The target was a Tir chaperone protein (CesT) family protein from Succinivibrio.

Target sequence: MNFSKIIKKLSTVLDVELENAGGVCGIEIDGIPVIMQDCNDLILLRSDLGVLPEKNRERILSASLEANYLYQGTGGCTLAINGDTDHLCIQRYDFNERLDSPDDIAIMIQKFVYACKIWKSMLDDTNEQTTENNITKKENSLFESGIMP

Starting antibody Fv, with VH and VL each numbered sequentially: VH: DVQLQESGPSLVKPSQTLSLTCSVTGDSINKSSPSWIRKFPGNRLEYMGYVFGSKLALYNPSLKSRISITRDTSKNQYYLDLNSVTTEDTATYYCANLTLDYWGQGTLVTVSA VL: DIVLTQSPATLSVTPGNSVSLSCRASQSVFNMLHWYQQKSHESPRLLIKYSPFPASGIPSRFRGRGRGTRFRLSINSVETEDFGMYFCQQNNDESLTFGGGTKLEIK

A model of the two together, with the target as the first chain:
């Protein structure tokens, strides 16, 4: 099965129009941006989960590295840092030859999006704690001044 | 705040389809499709399934032949259909988000002749 | 499926004392283990999200511990409002499972 055939079958599974743009296809599934990339006999799925926090950064990075060990916490995905953006990213290769039926393609996407949503939830919880503290400080200051937006 | 509320019949006869609605209010529901969970008499909890968008779903394998979870984003509603019910499907049914942070109030469904 | 085994099934305690509840997974769930409280006629309430971290707004007397296959929930100085059922739940794979529960009751 080549990449174009996989994308065509995925279009049917998702009931959306998808285009192979020079060996790359992007889609958003349930709020998760998914990039699929042709690697000849492999398909690479990847997603950018968002900004790594400054506070509690060691916690999320340590969790990510430990989860990568034997893929015990990632469902076969690899967690990584995009050094250019400082974002937590997740990626997975799959073999084209294992993607013969619509069911196999659906399972691939389901597993990947599930992993994305779980790790995005963990990342967002970490960032929310930092953001919540900052918003609380600003709101208290505004109350003191008597000004609210 | 996101609020979830289950609705539907409290009594269903064996061999019929159990149909429930989850209504979502608050922030955007397109970001957080509900899951369905049920609690049997005796306090056993069972995850039933989740829908990713309109066509993808994750179902408990034990239910896969009988379950359908769908959504209507224009109404902010999600639907559970469970076919061919028996008395063993008597349970309190909950909807919740995927990570189970937010739960509905639950609705007791009794399957009885 | 990953089986979560909770113990004890019932735990009797006098208010003011501390308790520890156990959850054991049949295989590693990493830190993808969560704890819920459910009082009679109420929906489950999230206490610990991704062990050991407390969920937002949870009193500090609730503490999670563990990773891998062995997890505990501690409740320091149990209050009368804490009595009810406690469940662990894992989502390390898409087959999401719950423990059988521990009933915390007044001694």
């Amino acid at each position: 099965m080549n990449f174009s055939k996989i994308i065509k079958k995925l279009s049917t599974v998702l009931d959306v129009e998808l285009e192979n743009a020079g060996g790359v296809c992007g889609i958003e599934i349930d709020g998760i941006p998914v990039i699929m990339q042709d690697c000849n006999d492999l398909i690479l799925l990847r997603s950018d989960l968002g900004v790594l926090p400054e506070k509690n950064r060691e916690r999320i990075l340590s969790a990510s590295l430990e989860a990568n060990y034997l893929y015990q916490g990632t469902g076969g995905c690899t967690l990584a840092i995009n050094g250019d953006t400082d974002h937590l990213c997740i990626q997975r290769y799959d073999f084209n030859e294992r993607l013969d039926s619509p069911d196999d393609i659906a399972i691939m996407i389901q597993k990947f999006v599930y992993a994305c949503k779980i790790w995005k939830s963990m990342l967002d919880d970490t960032n929310e704690q930092t953001t919540e503290n900052n918003i609380t400080k600003k709101e208290n200051s505004l109350f003191e001044s008597g000004i609210m937006p | 705040d996101v609020q979830l509320q289950e609705s539907g019949p409290s009594l269903v006869k064996p061999s019929q389809t159990l149909s429930l609605t989850c209504s979502v209010t608050g922030d955007s529901i397109n970001k957080s499709s509900p899951s369905w969970i049920r609690k049997f008499p005796g306090n056993r909890l069972e995850y039933m399934g989740y829908v990713f968008g309109s066509k993808l779903a994750l179902y408990n394998p034990s239910l896969k032949s009988r379950i359908s979870i769908t959504r209507d984003t224009s109404k902010n509603q999600y639907y559970l259909d469970l076919n061919s019910v028996t008395t063993e499907d008597t349970a309190t049914y909950y909807c919740a988000n995927l990570t189970l942070d937010y739960w509905g109030q639950g609705t007791l469904v009794t399957v009885s002749a | 499926d990953i089986v979560l085994t909770q113990s004890p099934a019932t735990l009797s305690v006098t208010p003011g004392n501390s308790v520890s509840l156990s959850c054991r997974a049949s295989q590693s769930v990493f830190n993808m283990l969560h704890w819920y409280q459910q009082k009679s006629h109420e929906s489950p309430r999230l206490l610990i999200k991704y062990s050991p971290f407390p969920a937002s707004g949870i009193p500090s007397r609730f503490r999670g511990r563990g990773r891998g296959t062995r997890f505990r929930l501690s409740i320091n100085s149990v209050e009368t409002e804490d009595f009810g059922m406690y469940f662990c739940q894992q989502n390390n794979d898409e087959s999401l499972t719950f423990g059988g529960g521990t009933k915390l009751e007044i001694k």

All structures and binding outcomes described here were computed, and none was measured.

## Round 1: VH 55

The first substitution was VH lysine 55 to glycine, in CDR-H2, where the lysine had rested against target Asp15. The variant was predicted to fall far short of its parent, the starting design. No reliable complex emerged. Removing the side chain may have cost that contact and loosened the loop.

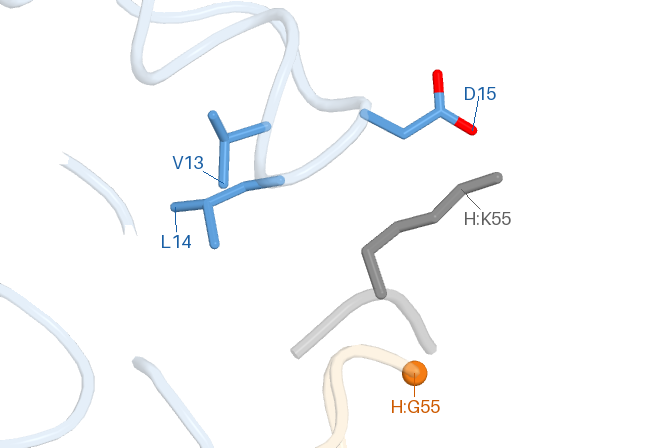
VH lysine 55 to glycine, overlaid on the parent's pose near target Val13, Leu14 and Asp15, with the old side chain gray, the new residue orange and the target blue. Dashes in these pictures mark polar contacts in a single prediction; a bond that most other predictions lack is treated as absent in the text.

## Round 2: VL 93

VL aspartate 93 to methionine altered a CDR-L3 residue whose backbone hydrogen-bonded to target Tyr114. The substitution was predicted to weaken binding. Methionine touched target Gly73, Thr74, Gly75, Tyr114 and Ile118, but VL Asn92 lost its bond to the target Gln72 backbone, and VL Met32 lost target Ile118. The longer, hydrophobic side chain probably gained its contacts at its neighbours' expense.

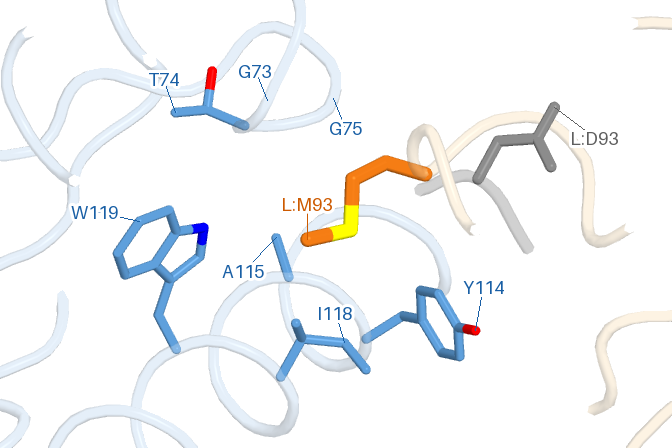
VL aspartate 93 to methionine, among target Gly73, Tyr114 and Ile118.

## Round 3: VL 50

VL tyrosine 50 to valine replaced a CDR-L2 ring that lay against target Met122 and hydrogen-bonded to Ser121. The variant was predicted to bind less avidly than the parent. Valine met target Trp119 instead, and the pose shifted, costing VH its contacts with target Leu14 and Lys117. A short, branched side chain apparently could not match the ring's reach along this helix.

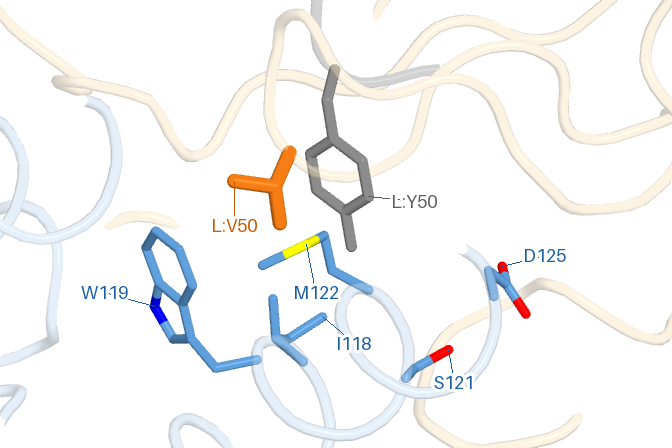
VL tyrosine 50 to valine, beside target Trp119, Ser121 and Met122.

## Round 4: VH 33, 52 and 98

This round combined VH serine 33 to lysine, phenylalanine 52 to tyrosine and leucine 98 to glutamate. The serine had hydrogen-bonded to target Asp30, while the phenylalanine and leucine touched target Gln110 and Lys117, respectively. Binding was expected to be much weaker, and the complex could not be modelled with confidence. Both new charges looked complementary to the target, but charge pairing also requires suitable geometry. No single substitution could be blamed.

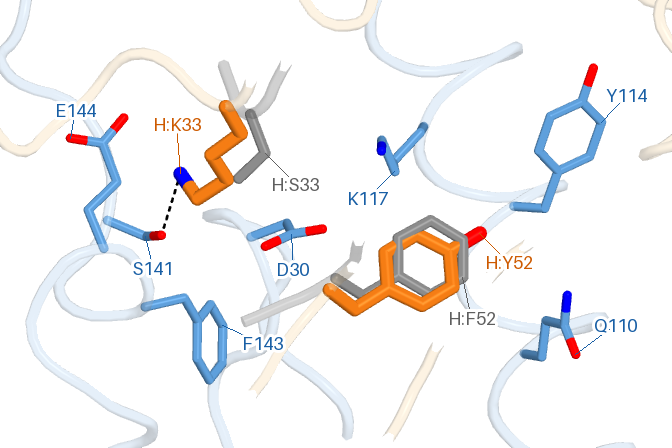
VH phenylalanine 52 to tyrosine and serine 33 to lysine, with target Asp30, Gln110 and Lys117.

## Round 5: VH 56, VL 56 and 91

VH leucine 56 to phenylalanine accompanied VL serine 56 to lysine and asparagine 91 to valine. The leucine had nestled among target Leu14, Ala106, Ile109 and Gln110. The serine grazed target Glu132, and the asparagine's backbone bonded to target Tyr114. With these in place, the binder greatly underperformed the parent in the prediction, and its placement was uncertain. Crowding of the leucine's hydrophobic site was one possible cause, disturbance of CDR-L3 another.

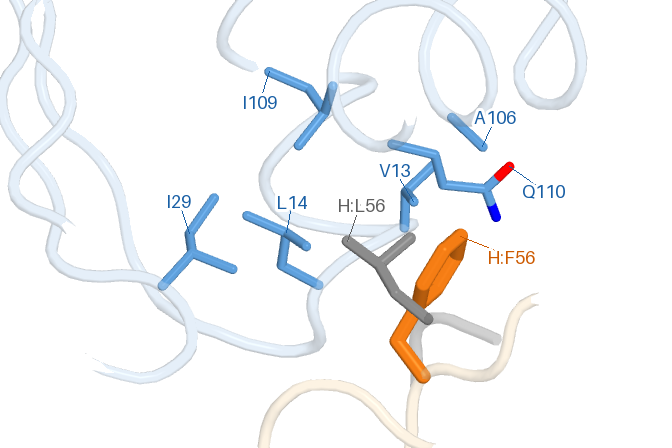
VH leucine 56 to phenylalanine, overlaid on the parent's pose near target Leu14, Ala106 and Ile109.

## Round 6: VH 50 and 98, VL 94

VH tyrosine 50 to valine and leucine 98 to tryptophan were paired with VL glutamate 94 to valine. The tyrosine had hydrogen-bonded to target Asp30, the leucine touched target Lys117, and the glutamate lay against target Tyr114 while forming a salt bridge with Lys111. The set was predicted to weaken binding severely and gave no dependable pose. Removing two polar partners while adding bulk could have contributed, though the effects were inseparable.

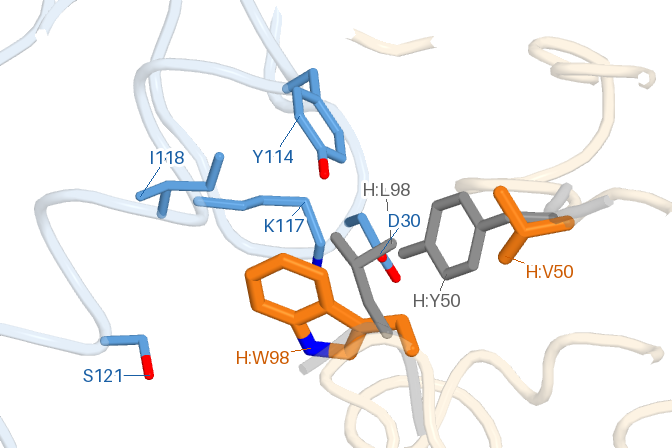
VH leucine 98 to tryptophan and tyrosine 50 to valine, near target Asp30, Tyr114 and Lys117.

## Round 7: VL 31

VL asparagine 31 to arginine changed a CDR-L1 residue that only brushed target Met122. The variant was predicted to bind far more avidly and became the parent. Arginine formed a salt bridge with target Glu66, already a partner of VL Arg67, while VL Phe30 lost contact with target Ala63. A long, positive side chain seemingly put an underused position to work at little cost.

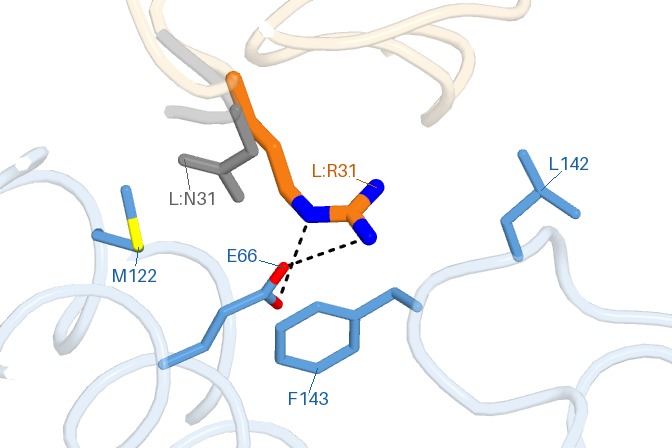
VL asparagine 31 to arginine, with target Glu66 and Met122.

## Round 8: VH 29 and 52, VL 30

VH isoleucine 29 to asparagine and phenylalanine 52 to aspartate joined VL phenylalanine 30 to histidine. The isoleucine had no persistent target contact. VH Phe52 now covered target Val113, Tyr114 and Lys117, and VL Phe30 covered target Glu66, Ala67, Gln72 and Gly73. The variant was expected to bind less tightly. In a shifted pose, the asparagine remained unengaged and the aspartate only skimmed the target. Histidine retained target Gln72 and Gly73, bonding to the latter's backbone. Reduced aromatic packing at either site was a plausible explanation.

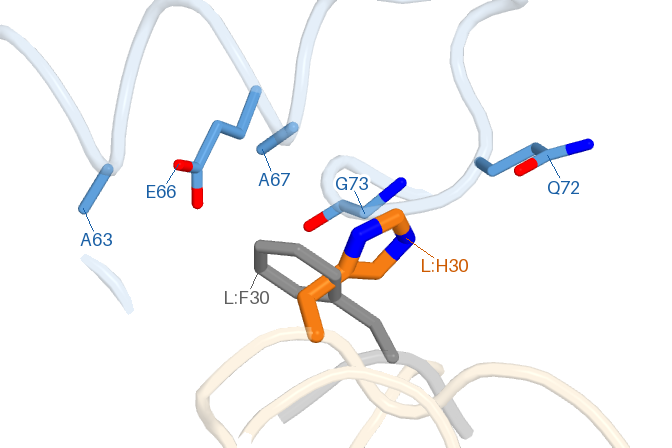
VL phenylalanine 30 to histidine, beside target Glu66, Gln72 and Gly73.

## Round 9: VH 32 and 33, VL 50

VH serine 32 to tyrosine and serine 33 to aspartate came with VL tyrosine 50 to alanine. VH Ser32 had lightly contacted target Asp30 and Lys117, VH Ser33 had bonded to Asp30, and the tyrosine rested on target Ile118 and Met122. The binder was predicted to perform far below the parent, with no credible docked structure. Repulsion from target Asp30 or loss of the VL ring may have been responsible, the latter echoing round 3.

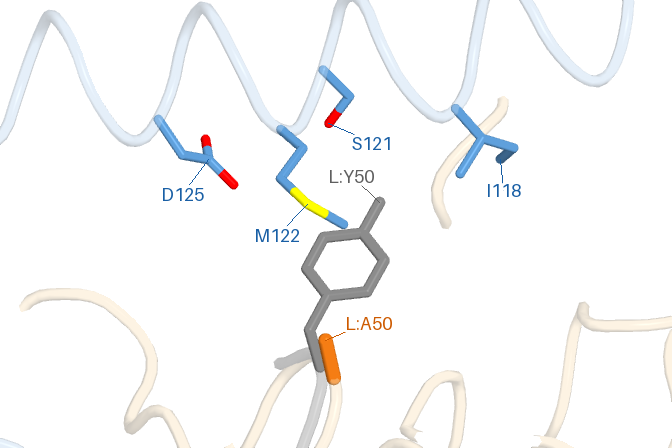
VL tyrosine 50 to alanine, overlaid on the parent's pose near target Ile118 and Met122.

## Round 10: VH 56, VL 52 and 53

VH leucine 56 to tryptophan was tested with VL proline 52 to leucine and phenylalanine 53 to histidine. VH Leu56 had contacted target Leu14, Ala106 and Gln110, the phenylalanine lay against target Arg59, and the proline had no regular partner. The combination was computed to weaken binding sharply, leaving the pose unresolved. As in round 5, an aromatic ring may have overfilled the VH 56 site, although the CDR-L2 changes could equally have mattered.

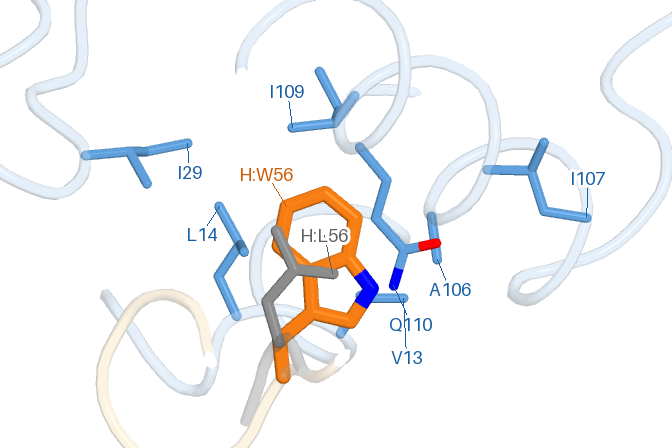
VH leucine 56 to tryptophan, among target Leu14, Ala106 and Gln110.

## Round 11: VL 30

VL phenylalanine 30 to asparagine replaced the ring spanning target Glu66, Ala67, Gln72 and Gly73. The variant was expected to bind far less avidly. Asparagine made only glancing contact with the same residues, and new hydrogen bonds elsewhere did not compensate. This patch appeared to need a broad, flat side chain, consistent with the milder decline of the histidine-containing variant.

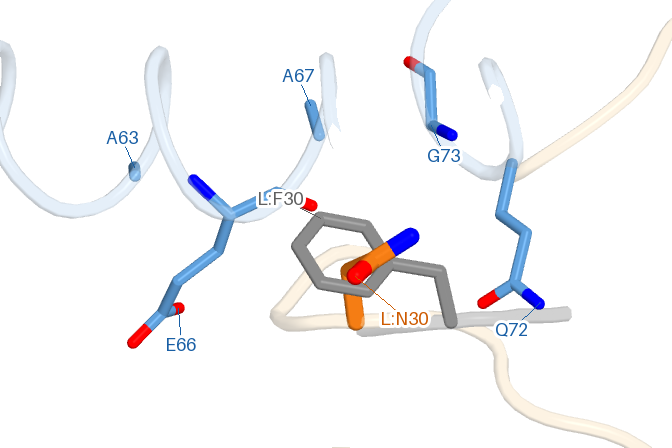
VL phenylalanine 30 to asparagine, facing target Glu66, Ala67, Gln72 and Gly73.

## Round 12: VH 32 and 53, VL 54

VH serine 32 to aspartate and glycine 53 to valine were combined with VL proline 54 to leucine. Only the serine had touched the target consistently, and then lightly, at Asp30 and Lys117. The variant was expected to bind more tightly and became the parent. Valine settled against target Ile29, leucine grazed target Phe143, and aspartate made no lasting contact. The pose shifted, breaking the VH Ala57 bond to target Gln110 and the VH Arg71 salt bridge to target Asp30. Hydrophobic contact with Ile29 may have helped, but no variant isolated it.

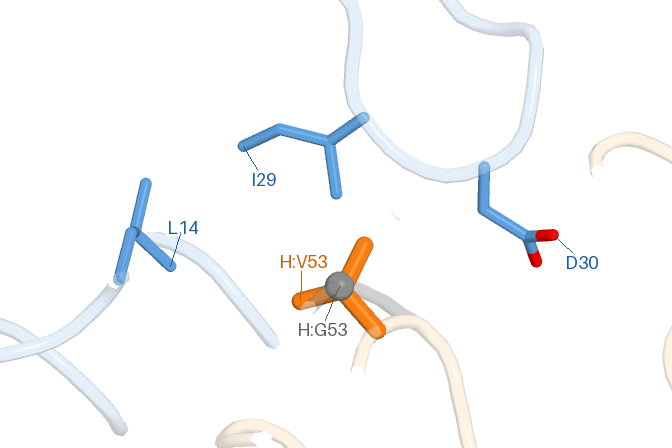
VH glycine 53 to valine, beside target Leu14, Ile29 and Asp30.

## Round 13: VH 50

VH tyrosine 50 to phenylalanine removed the hydroxyl from a residue that touched and hydrogen-bonded to target Asp30. The binder was predicted to underperform the parent by a wide margin. The ring contacted target Tyr114 instead, and VH Arg71 regained its salt bridge to Asp30. Neither apparently replaced the hydroxyl's bond to the carboxylate, which the valine of round 6 also could not have supplied.

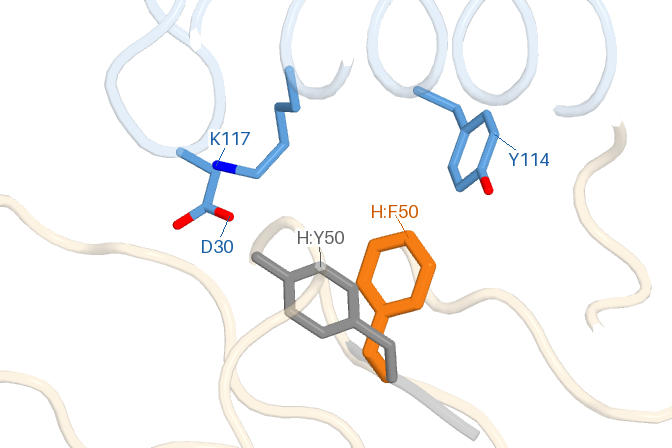
VH tyrosine 50 to phenylalanine, with target Asp30, Tyr114 and Lys117.

## Round 14: VH 30 and 56, VL 32

VH asparagine 30 to threonine and leucine 56 to threonine accompanied VL methionine 32 to phenylalanine. The asparagine had no stable target contact, the leucine met target Ala106 and Gln110, and the methionine lay among target Ile118, Trp119 and Met122. The set was predicted to weaken binding greatly. VH Thr30 stayed unengaged and VH Thr56 scarcely reached the target, while VL Phe32 kept methionine's partners and added target Gly73. The pose moved, and VH Phe52 lost target Tyr114 and Lys117. An underfilled VH site or a rigid VL ring may have unsettled the fit.

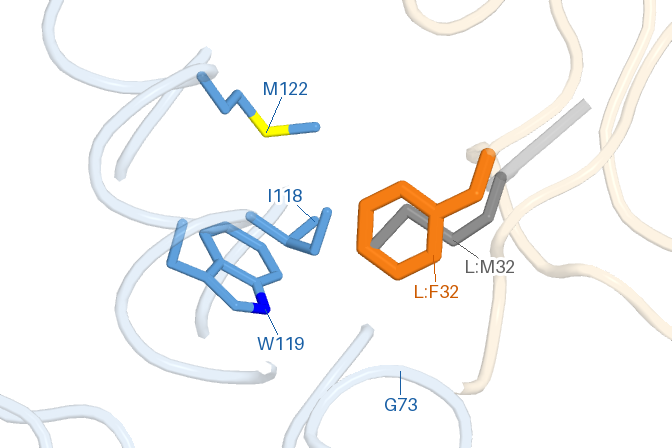
VL methionine 32 to phenylalanine, among target Gly73, Ile118, Trp119 and Met122.

## Round 15: VL 93

VL aspartate 93 to asparagine neutralized the residue whose backbone bonded to target Tyr114. The variant was predicted to bind about as well as the parent, which was retained. Asparagine only brushed target Gly75 and Tyr114. As the pose shifted, VH Ala57 and VL Glu94 gained hydrogen bonds to target Gln110, while VH Lys55 and Leu56 lost contacts. Together with round 2, this suggested that a small, polar side chain mattered more here than charge.

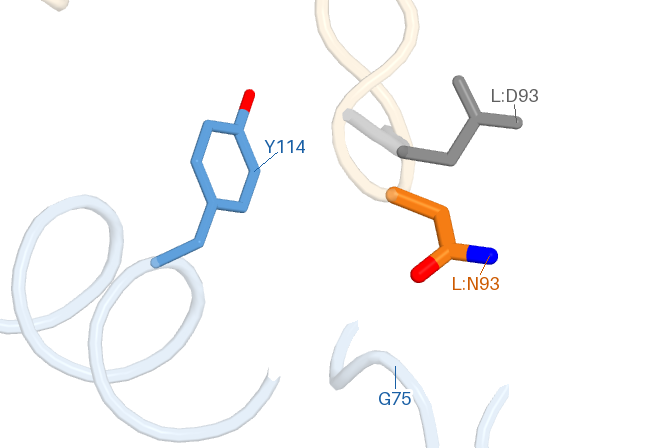
VL aspartate 93 to asparagine, beside target Gly75 and Tyr114.

## What the predictions favored

The best design came from round 12. It carried VL asparagine 31 to arginine, VL proline 54 to leucine, VH serine 32 to aspartate and VH glycine 53 to valine. Its interface was confidently modelled, and its predicted binding far exceeded that of the starting design.

Final sequence: VH: DVQLQESGPSLVKPSQTLSLTCSVTGDSINKDSPSWIRKFPGNRLEYMGYVFVSKLALYNPSLKSRISITRDTSKNQYYLDLNSVTTEDTATYYCANLTLDYWGQGTLVTVSA VL: DIVLTQSPATLSVTPGNSVSLSCRASQSVFRMLHWYQQKSHESPRLLIKYSPFLASGIPSRFRGRGRGTRFRLSINSVETEDFGMYFCQQNNDESLTFGGGTKLEIK

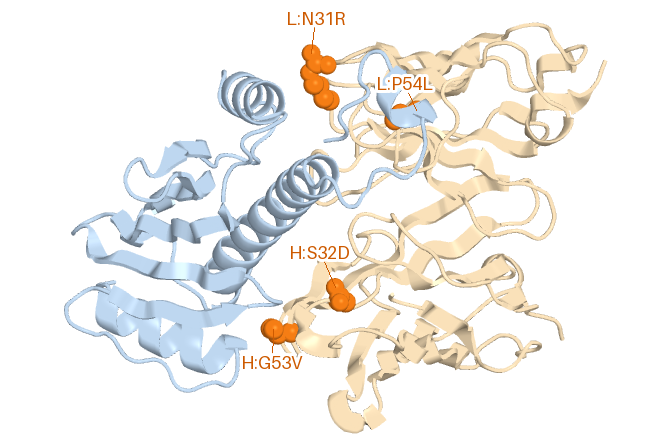
The final complex, with the target pale blue, the binder pale orange and side chains differing from the start as orange spheres.

Single substitutions gave the firmest guidance. The predictions favored a long, positive side chain at VL 31 for target Glu66, a hydrogen-bonding tyrosine at VH 50 for target Asp30, and lysine over glycine at VH 55 near target Asp15. They also favored aromatic rings at VL 30, against target Ala67, Gln72 and Gly73, and at VL 50, against target Ile118 and Met122. VL 93 accepted aspartate or asparagine.

Combined substitutions supported, less securely, a hydrophobic core of VH Phe52 over target Val113 and Tyr114, VH Val53 against target Ile29, VH Leu56 beside target Ala106 and VL Met32 against target Trp119. The predictions argued against shrinking the contact rings, removing the VH Tyr50 hydroxyl, placing a long hydrophobic residue at VL 93 and, more tentatively, resizing VH Leu56.